# Substitutions in a nanobody modelled against a bacterial rhodanese domain

The target is a bacterial rhodanese domain-containing protein, possibly just one domain of it. The binding site combines a largely hydrophobic helical surface with neighbouring loops, and the binder is a 112-residue nanobody, numbered sequentially rather than by an antibody scheme. Every structure and effect here is predicted, and none is measured.

Target sequence: MITDATKNIRIVSTPEPEDLIIDVRHPSEVEELPLPLDTSIILQIPFFTLLEKLHELNPSQNYLIYCDKGVMSRLQANILWEKGFHKVGILKSPIN

Starting nanobody: EVQLVESGGGLVQAGGSLRLSCVASGITIEDLFLAWYRQPPGNERDWVATIFEDITEYADSVKGRFTVSRDNAKNTLYLQMNSLEPEDTATYYCWDEEREIWGQGTLVTVSS

A model of the two together, with the target as the first chain:
Amino acid sequence: MITDATKNIRIVSTPEPEDLIIDVRHPSEVEELPLPLDTSIILQIPFFTLLEKLHELNPSQNYLIYCDKGVMSRLQANILWEKGFHKVGILKSPIN
Amino acid sequence: EVQLVESGGGLVQAGGSLRLSCVASGITIEDLFLAWYRQPPGNERDWVATIFEDITEYADSVKGRFTVSRDNAKNTLYLQMNSLEPEDTATYYCWDEEREIWGQGTLVTVSS
């Protein structure tokens, strides 16, 4: 399957069992509003450190990128796509 | 001593264009996550656009009309605003996402 990072990156409200969550929020945002997804594996990787940590991530893994407003998560998902992470998606806020 | 200073705001008629500048000092903008926000009179700051390297994202209300870019040699972030509408009236701010630093803002007024 070939997808355009800016147009075809999946956006979901509910993680599947195979999904790992990457919370890219600034640490100040995490302290203010902790992510309430207790049943998912959450990797805390602030957006400004993600490129440095790409070698620690598996490109074949299903990742969902999370932030509160969707702006940074979309930007980061596009970056990961450009770096070969073609299973990346975006997790919408679980609240409301 | 990191500072962001916006300029280029002013009064413009609907349908007109303006280019805003944000000059950084004390830091090099080349590899930064930078954004434009705007605050309409009496309202909260709203996100406008974000840029990192050659990747950009825009608010739906400005897509196709606004373009964010940067000139690394001048250490300057730009916002090209075309087809301006009265609802674009606001104080425009640049923002360093990582360091959480605001500029002081530049006022744009769009008259009908």
């Amino acid at each position: 399957m070939i997808t355009d990072a800016t147009k075809n990156i999946r956006i979901v409200s509910t993680p599947e069992p195979e999904d790992l969550i990457i919370d890219v929020r600034h640490p100040s945002e995490v302290e203010e509003l902790p992510l309430p997804l207790d049943t998912s594996i959450i990797l805390q990787i602030p957006f400004f450190t993600l490129l440095e940590k790409l070698h620690e991530l598996n490109p074949s893994q299903n990742y969902l990128i999370y932030c509160d407003k969707g702006v940074m998560s979309r930007l980061q998902a596009n970056i990961l796509w450009e770096k070969g992470f073609h299973k990346v998606g975006i997790l919408k806020s679980p609240i409301n | 001593e990191v500072q962001l200073v916006e300029s280029g705001g002013g009064l413009v008629q609907a349908g007109g264009s303006l280019r805003l500048s944000c000059v950084a000092s004390g830091i090099t903008i080349e590899d930064l996550f930078l954004a434009w926000y705007r605050q309409p009179p009496g309202n909260e700051r709203d996100w406008v656009a974000t840029i990192f390297e050659d990747i950009t994202e825009y608010a739906d209300s400005v897509k196709g009309r606004f373009t964010v870019s940067r000139d690394n040699a001048k250490n300057t972030l730009y916002l090209q605003m075309n087809s301006l509408e009265p609802e674009d009236t606001a104080t425009y701010y640049c923002w360093d996402e990582e360091r959480e630093i605001w500029g002081q803002g530049t006022l744009v007024t769009v008259s009908s």

Initially, the binder's CDR1 and CDR2 loops lie against the target's helix from M72 to I79, while CDR3 reaches the target's H26, F47 and F48. Each round modifies the baseline, the best design so far.

## Round 1: I55→L

Does I55→L, in CDR2, make the binder stick better to the target?

Result: Yes, predicted binding improves, and L55 joins the baseline. Isoleucine touches the target's L75, N78 and I79, whereas leucine, equally hydrophobic but branched farther from the backbone, touches only I79. These contacts do not explain the gain.

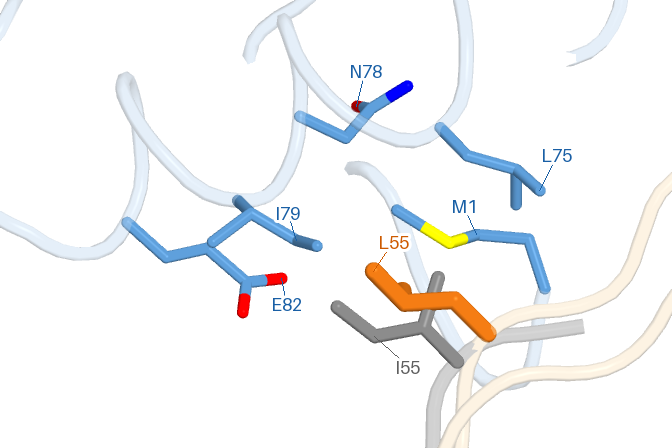
I55→L near target L75, N78 and I79, with the old side chain gray, the new one orange and target residues blue. Here and below, any dashes link polar atoms that lie close in one sampled model; some don't hold up in repeat predictions, and the text doesn't count them.

## Round 2: T50→I and E57→L

In the model, do these CDR2 substitutions tighten or loosen the complex?

Result: They tighten the modelled complex, and both are kept. I50 adds the target's V71 to threonine's contact with L75. L57 gives up glutamate's salt bridge to target R74 and its contact with V71, but still lies against R74 and L75. More hydrophobic cover for this helix may outweigh the lost charge pair, though neither substitution is tested alone.

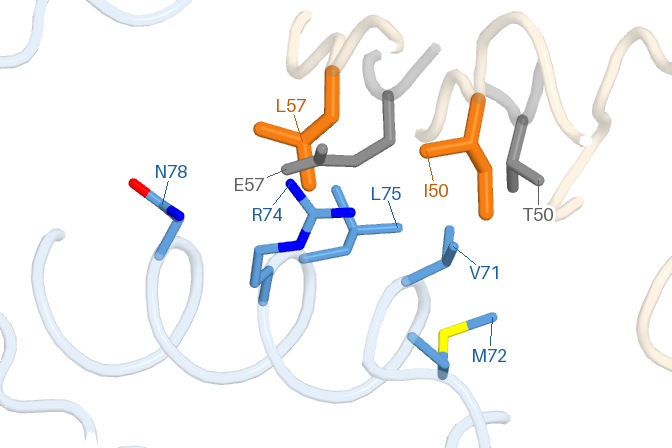
T50→I and E57→L beside target V71, R74 and L75.

## Round 3: F33→P, D54→N and T56→V

How do these substitutions in CDR1 and CDR2 affect binding?

Result: The predicted impact is strongly negative, so the baseline stands. F33 spans the target's F47, F48, M72 and L75, while proline reaches only F47. N54 and V56 form new backbone hydrogen bonds near the target's N-terminus, but the binder's F52 loses target L51 and I79. Lost hydrophobic packing plausibly outweighs the new bonds.

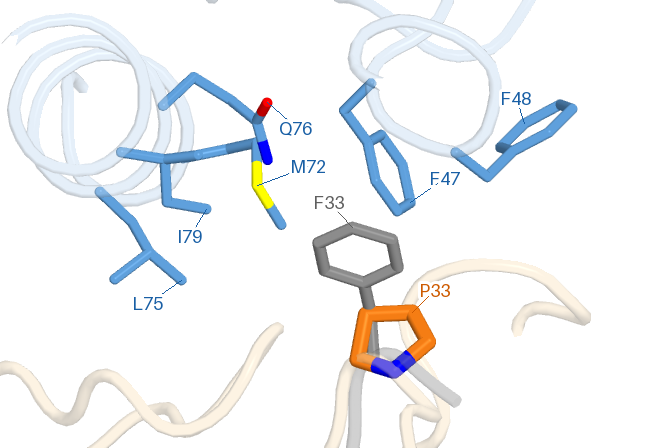
F33→P facing target F47, F48, M72 and L75.

## Round 4: T56→A

Does T56→A, in CDR2, reduce the binder's hold on the target?

Result: No, the predicted hold becomes firmer, and A56 is carried forward. Threonine has no stable target contact and the smaller alanine only grazes the target's I2, leaving the gain unexplained.

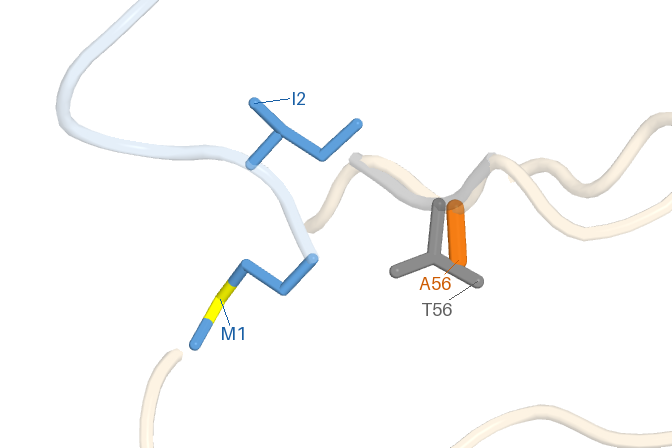
T56→A near target M1 and I2.

## Round 5: F33→L, L55→R and L57→K

Do these substitutions in CDR1 and CDR2 push affinity up or down?

Result: Predicted affinity goes far down, and all three are dropped. The original side chains all meet the target's L75, but the variant cannot be placed reliably. Two new positive charges near that hydrophobic residue and target R74 may be unfavorable, though the change at binder position 33 could also be responsible.

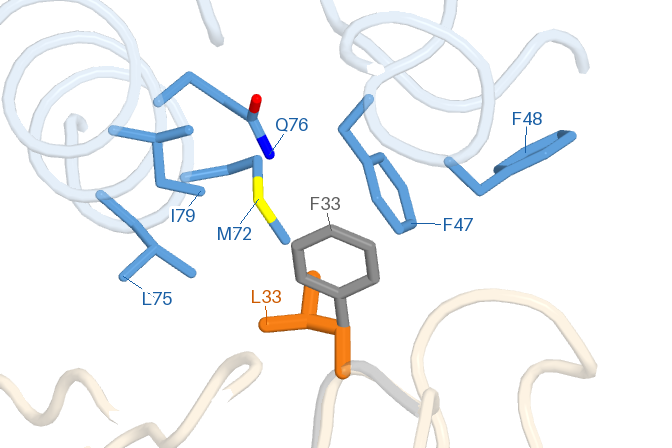
F33→L laid onto the earlier pose, near target F47, M72 and L75.

## Round 6: E30→R

Would E30→R, in CDR1, be a step backward?

Result: No, predicted binding more or less stands still, and the baseline keeps E30. Neither side chain makes lasting contact with the target, which probably explains why reversing the charge matters so little.

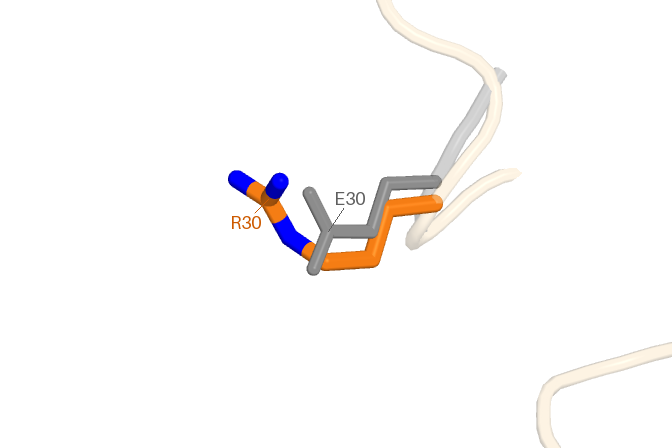
E30→R, with no target residue close enough to be drawn.

## Round 7: L55→I

Does restoring isoleucine at CDR2 position 55 improve binding?

Result: No, predicted binding stays roughly where it is, and L55 remains. In this baseline leucine touches the target's L75, N78 and I79, and isoleucine does the same while adding E82. Leucine's earlier advantage may depend on its neighbours.

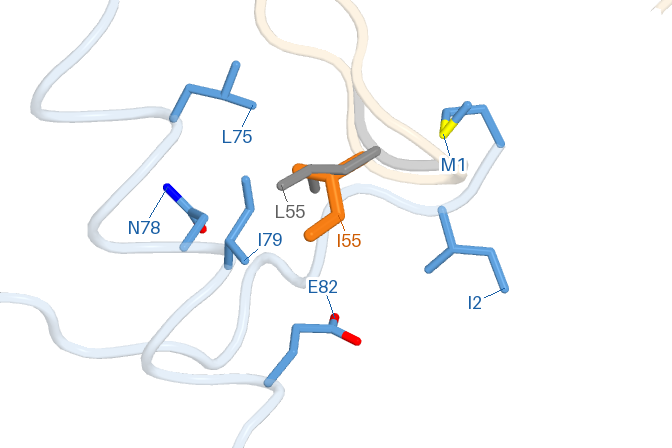
L55→I beside target L75, N78, I79 and E82.

## Round 8: L57→V and E97→S

Do these substitutions in CDR2 and CDR3 tighten or loosen the complex?

Result: They loosen the modelled complex and are discarded. V57 retains leucine's contacts with target R74 and L75, while S97 keeps target F47 but loses M72. Both side chains are shorter and may fill the interface less well, but their effects cannot be separated.

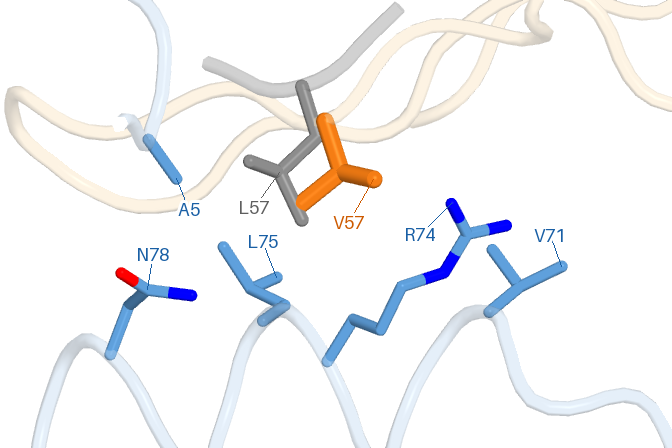
L57→V beside target R74 and L75.

## Round 9: E30→R, F33→I and E100→Y

What is the impact of these substitutions in CDR1 and CDR3?

Result: The predicted impact is positive, and all three enter the baseline. R30 still makes no stable contact. I33 keeps the target's F47, M72 and L75 but loses F48. Y100, like glutamate, rests on target H26, but trades a hydrogen bond to S28 for one to E29, an acid that E100 sat close to. Relieving that repulsion may help, though no single substitution can take the credit.

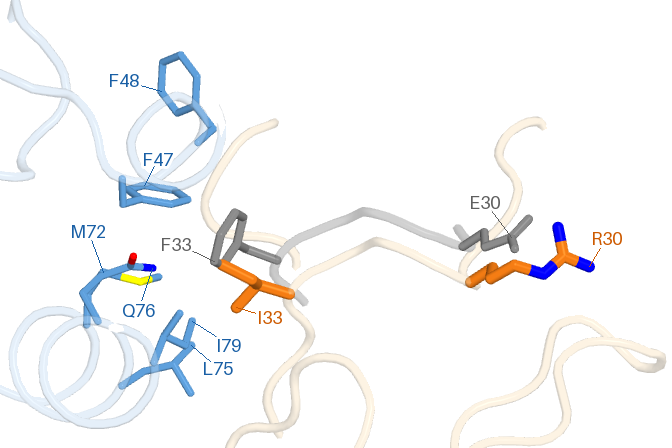
F33→I and E30→R, with target F47, F48, M72 and L75.

## Round 10: L57→I and E98→D

Do these substitutions in CDR2 and CDR3 weaken the binder's hold?

Result: Yes, the predicted hold is greatly reduced, and neither is kept. L57 lies against the target's D4, R74 and L75, while E98 meets target F47 and F48 and forms a backbone hydrogen bond to H26. The variant has no dependable pose. Both swaps preserve chemical character, suggesting that shape or reach matters at one or both positions.

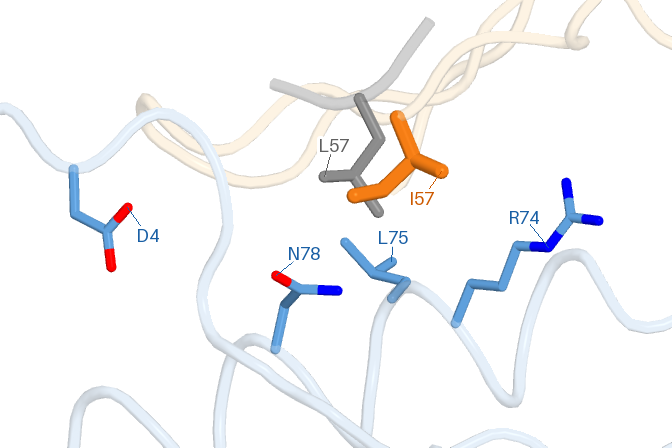
L57→I beside target D4, R74 and L75.

## Round 11: Y58→D

Does Y58→D, in CDR2, move affinity up or down?

Result: Predicted affinity falls steeply, so Y58 stays. Its backbone hydrogen-bonds to the target's R74, which aspartate hardly reaches despite its complementary charge. The tyrosine ring may help hold this stretch of backbone in position.

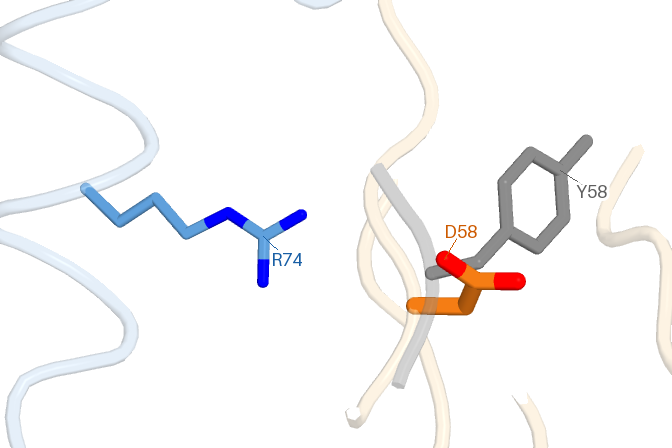
Y58→D near target R74.

## Round 12: Y100→H

Would Y100→H, in CDR3, set the binder back?

Result: Yes, predicted binding worsens, and Y100 is retained. Histidine still rests on the target's H26 but loses the hydrogen bond to E29, perhaps because it is shorter. The backbone bond from binder E98 to target H26 also disappears.

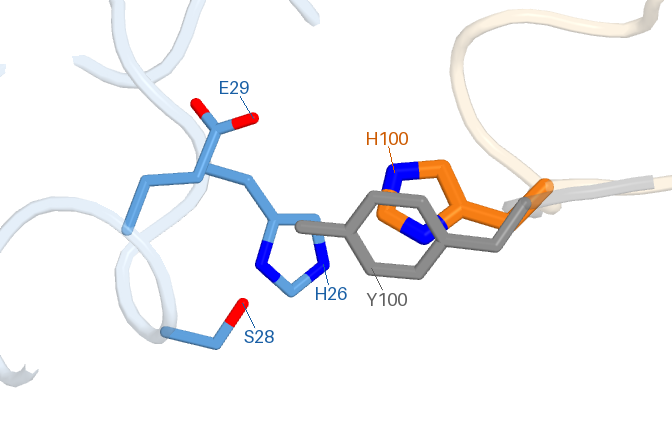
Y100→H near target H26, S28 and E29.

## Round 13: L57→K

Does L57→K, in CDR2, help the binder stick to the target?

Result: No, predicted binding becomes much worse, and L57 stays. Leucine's contacts with target D4, R74 and L75 give way to an uncertain pose. Lysine would put a positive charge beside R74 and cover L75 less well, a plausible double penalty.

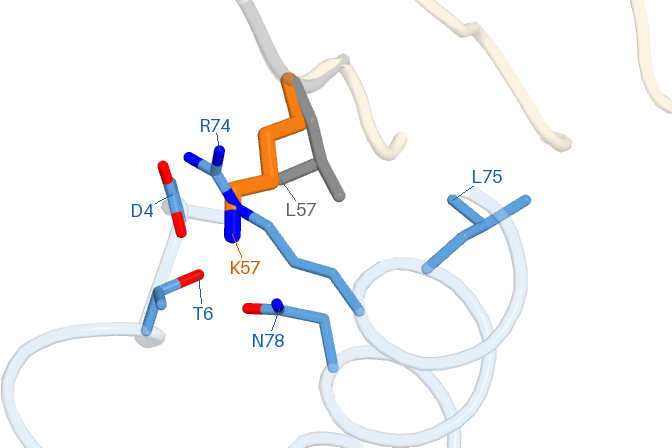
L57→K laid onto the earlier pose, near target D4, R74 and L75.

## Round 14: E97→L

Does E97→L, in CDR3, make the complex tighter or looser?

Result: The modelled complex is far looser, so E97 remains. Both side chains touch the target's hydrophobic F47 and M72, which would seem to suit leucine. Elsewhere, the binder's K63 loses its salt bridge to target D4. The local contacts do not account for so large a drop.

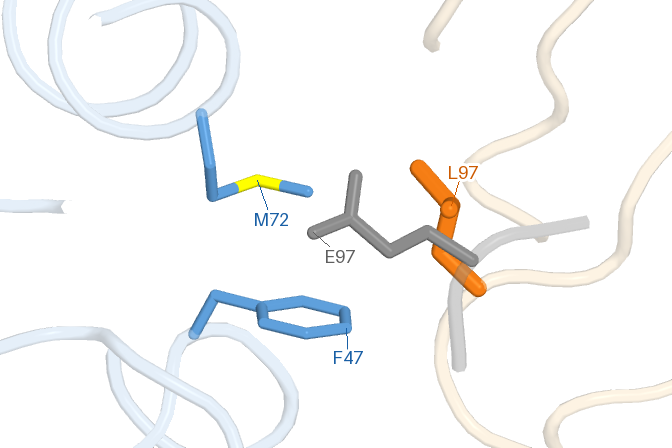
E97→L beside target F47 and M72.

## Round 15: E98→L

How does E98→L, in CDR3, affect binding?

Result: The predicted effect is negative, and E98 stays. Leucine preserves the packing against target F47 and F48, but the backbone hydrogen bond to H26 is lost. Since leucine has the same backbone groups, a shift in the loop is a possible cause.

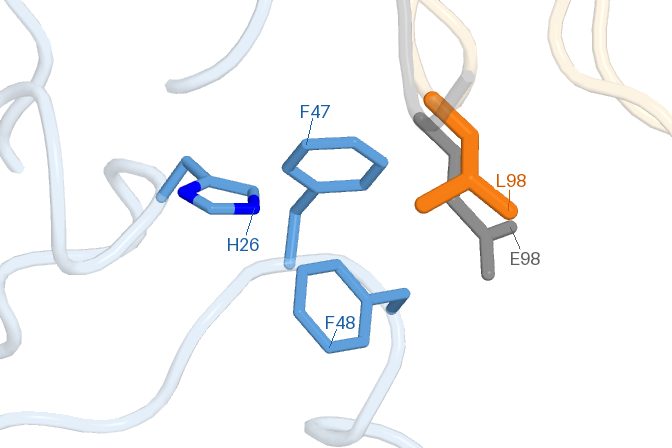
E98→L near target H26, F47 and F48.

## Round 16: I33→L

Does I33→L, in CDR1, reduce the hold on the target?

Result: Yes, the predicted hold weakens sharply, and I33 is kept. Isoleucine sits against the target's F47, M72 and L75, whereas the leucine variant finds no trustworthy placement. Since phenylalanine also fits here, shape seems to matter beyond size or hydrophobicity.

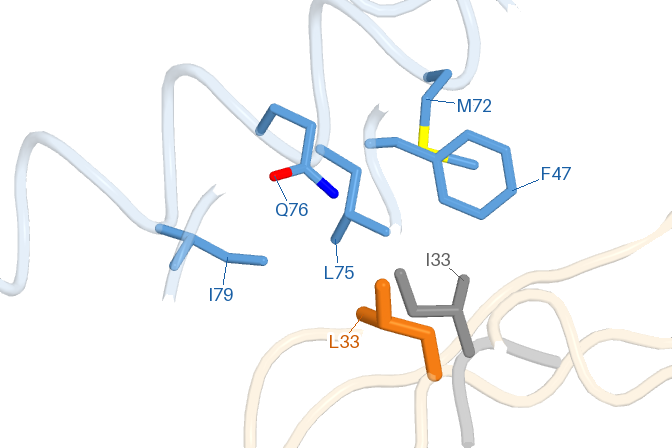
I33→L facing target F47, M72 and L75.

## Round 17: L55→T and Y100→G

Do these substitutions in CDR2 and CDR3 raise or lower affinity?

Result: They lower predicted affinity greatly, and the baseline is unchanged. L55 covers target I2, L75 and N78, and Y100 engages target H26 and E29. With smaller residues at both positions, the pose is unresolved, possibly because both ends of the interface lose support.

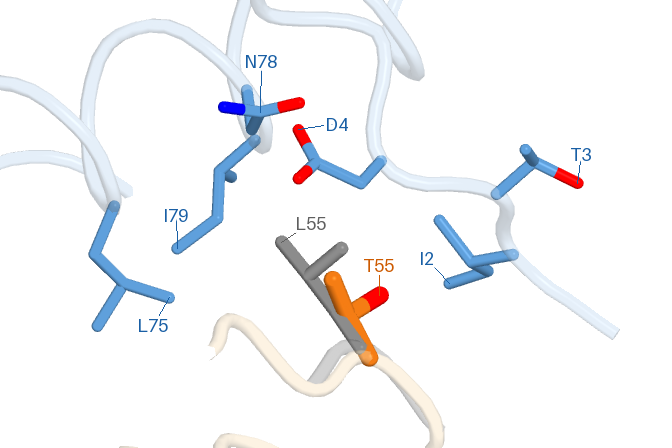
L55→T laid onto the earlier pose, near target I2, L75 and N78.

## Round 18: F52→I, L57→F and Y100→N

Would these substitutions in CDR2 and CDR3 be a step backward?

Result: Yes, predicted binding worsens greatly, and none is adopted. Isoleucine replaces a ring spanning target L51, L75 and I79, phenylalanine adds bulk beside target R74, and asparagine shortens the reach toward target E29. Any could contribute, and no reliable pose emerges to distinguish them.

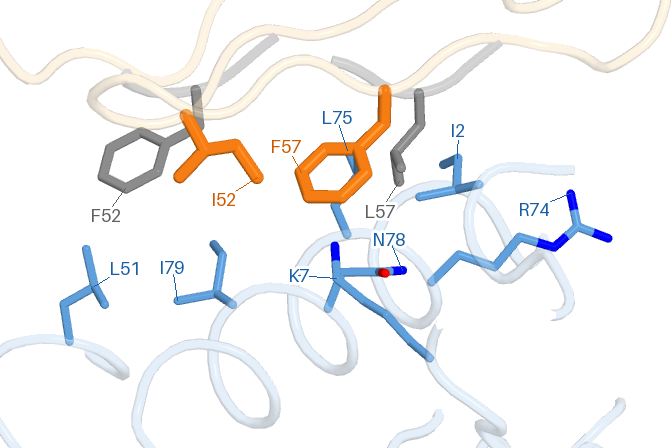
F52→I and L57→F near target L51, R74, L75 and I79.

## What this target wants from a binder

The best design comes from round 9 and carries E30→R, F33→I, T50→I, I55→L, T56→A, E57→L and E100→Y. Its interface is modelled with confidence, and its predicted binding is far better than the starting nanobody's.

Final nanobody: EVQLVESGGGLVQAGGSLRLSCVASGITIRDLILAWYRQPPGNERDWVAIIFEDLALYADSVKGRFTVSRDNAKNTLYLQMNSLEPEDTATYYCWDEERYIWGQGTLVTVSS

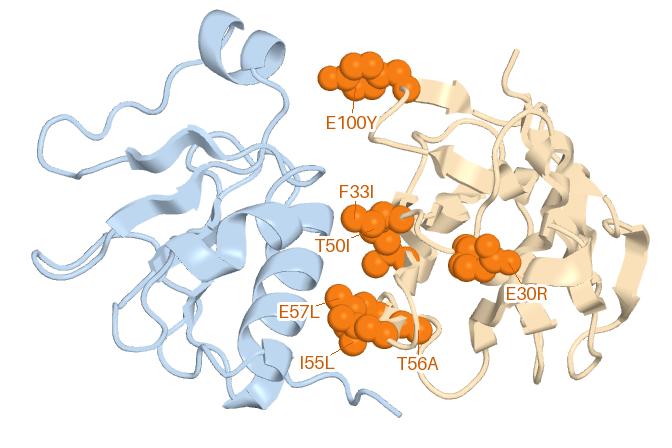
The final complex, with the target pale blue, the binder pale orange and side chains that differ from the start as orange spheres.

The predictions favor hydrophobic cover around the target's L75, supplied by binder I33, I50, F52, L55 and L57. Binder position 33 accommodates isoleucine or phenylalanine, 55 takes leucine or isoleucine, and 57 does best with leucine. Alanine is preferred to threonine at 56, while the charge at 30 matters little.

Around that core, they favor binder Y58 with its backbone bond to target R74, glutamates at 97 and 98 against target F47, and Y100 reaching target H26 and E29. The binder substitutions to avoid are leucine at 33, 97 or 98, lysine at 57, aspartate at 58 and histidine at 100.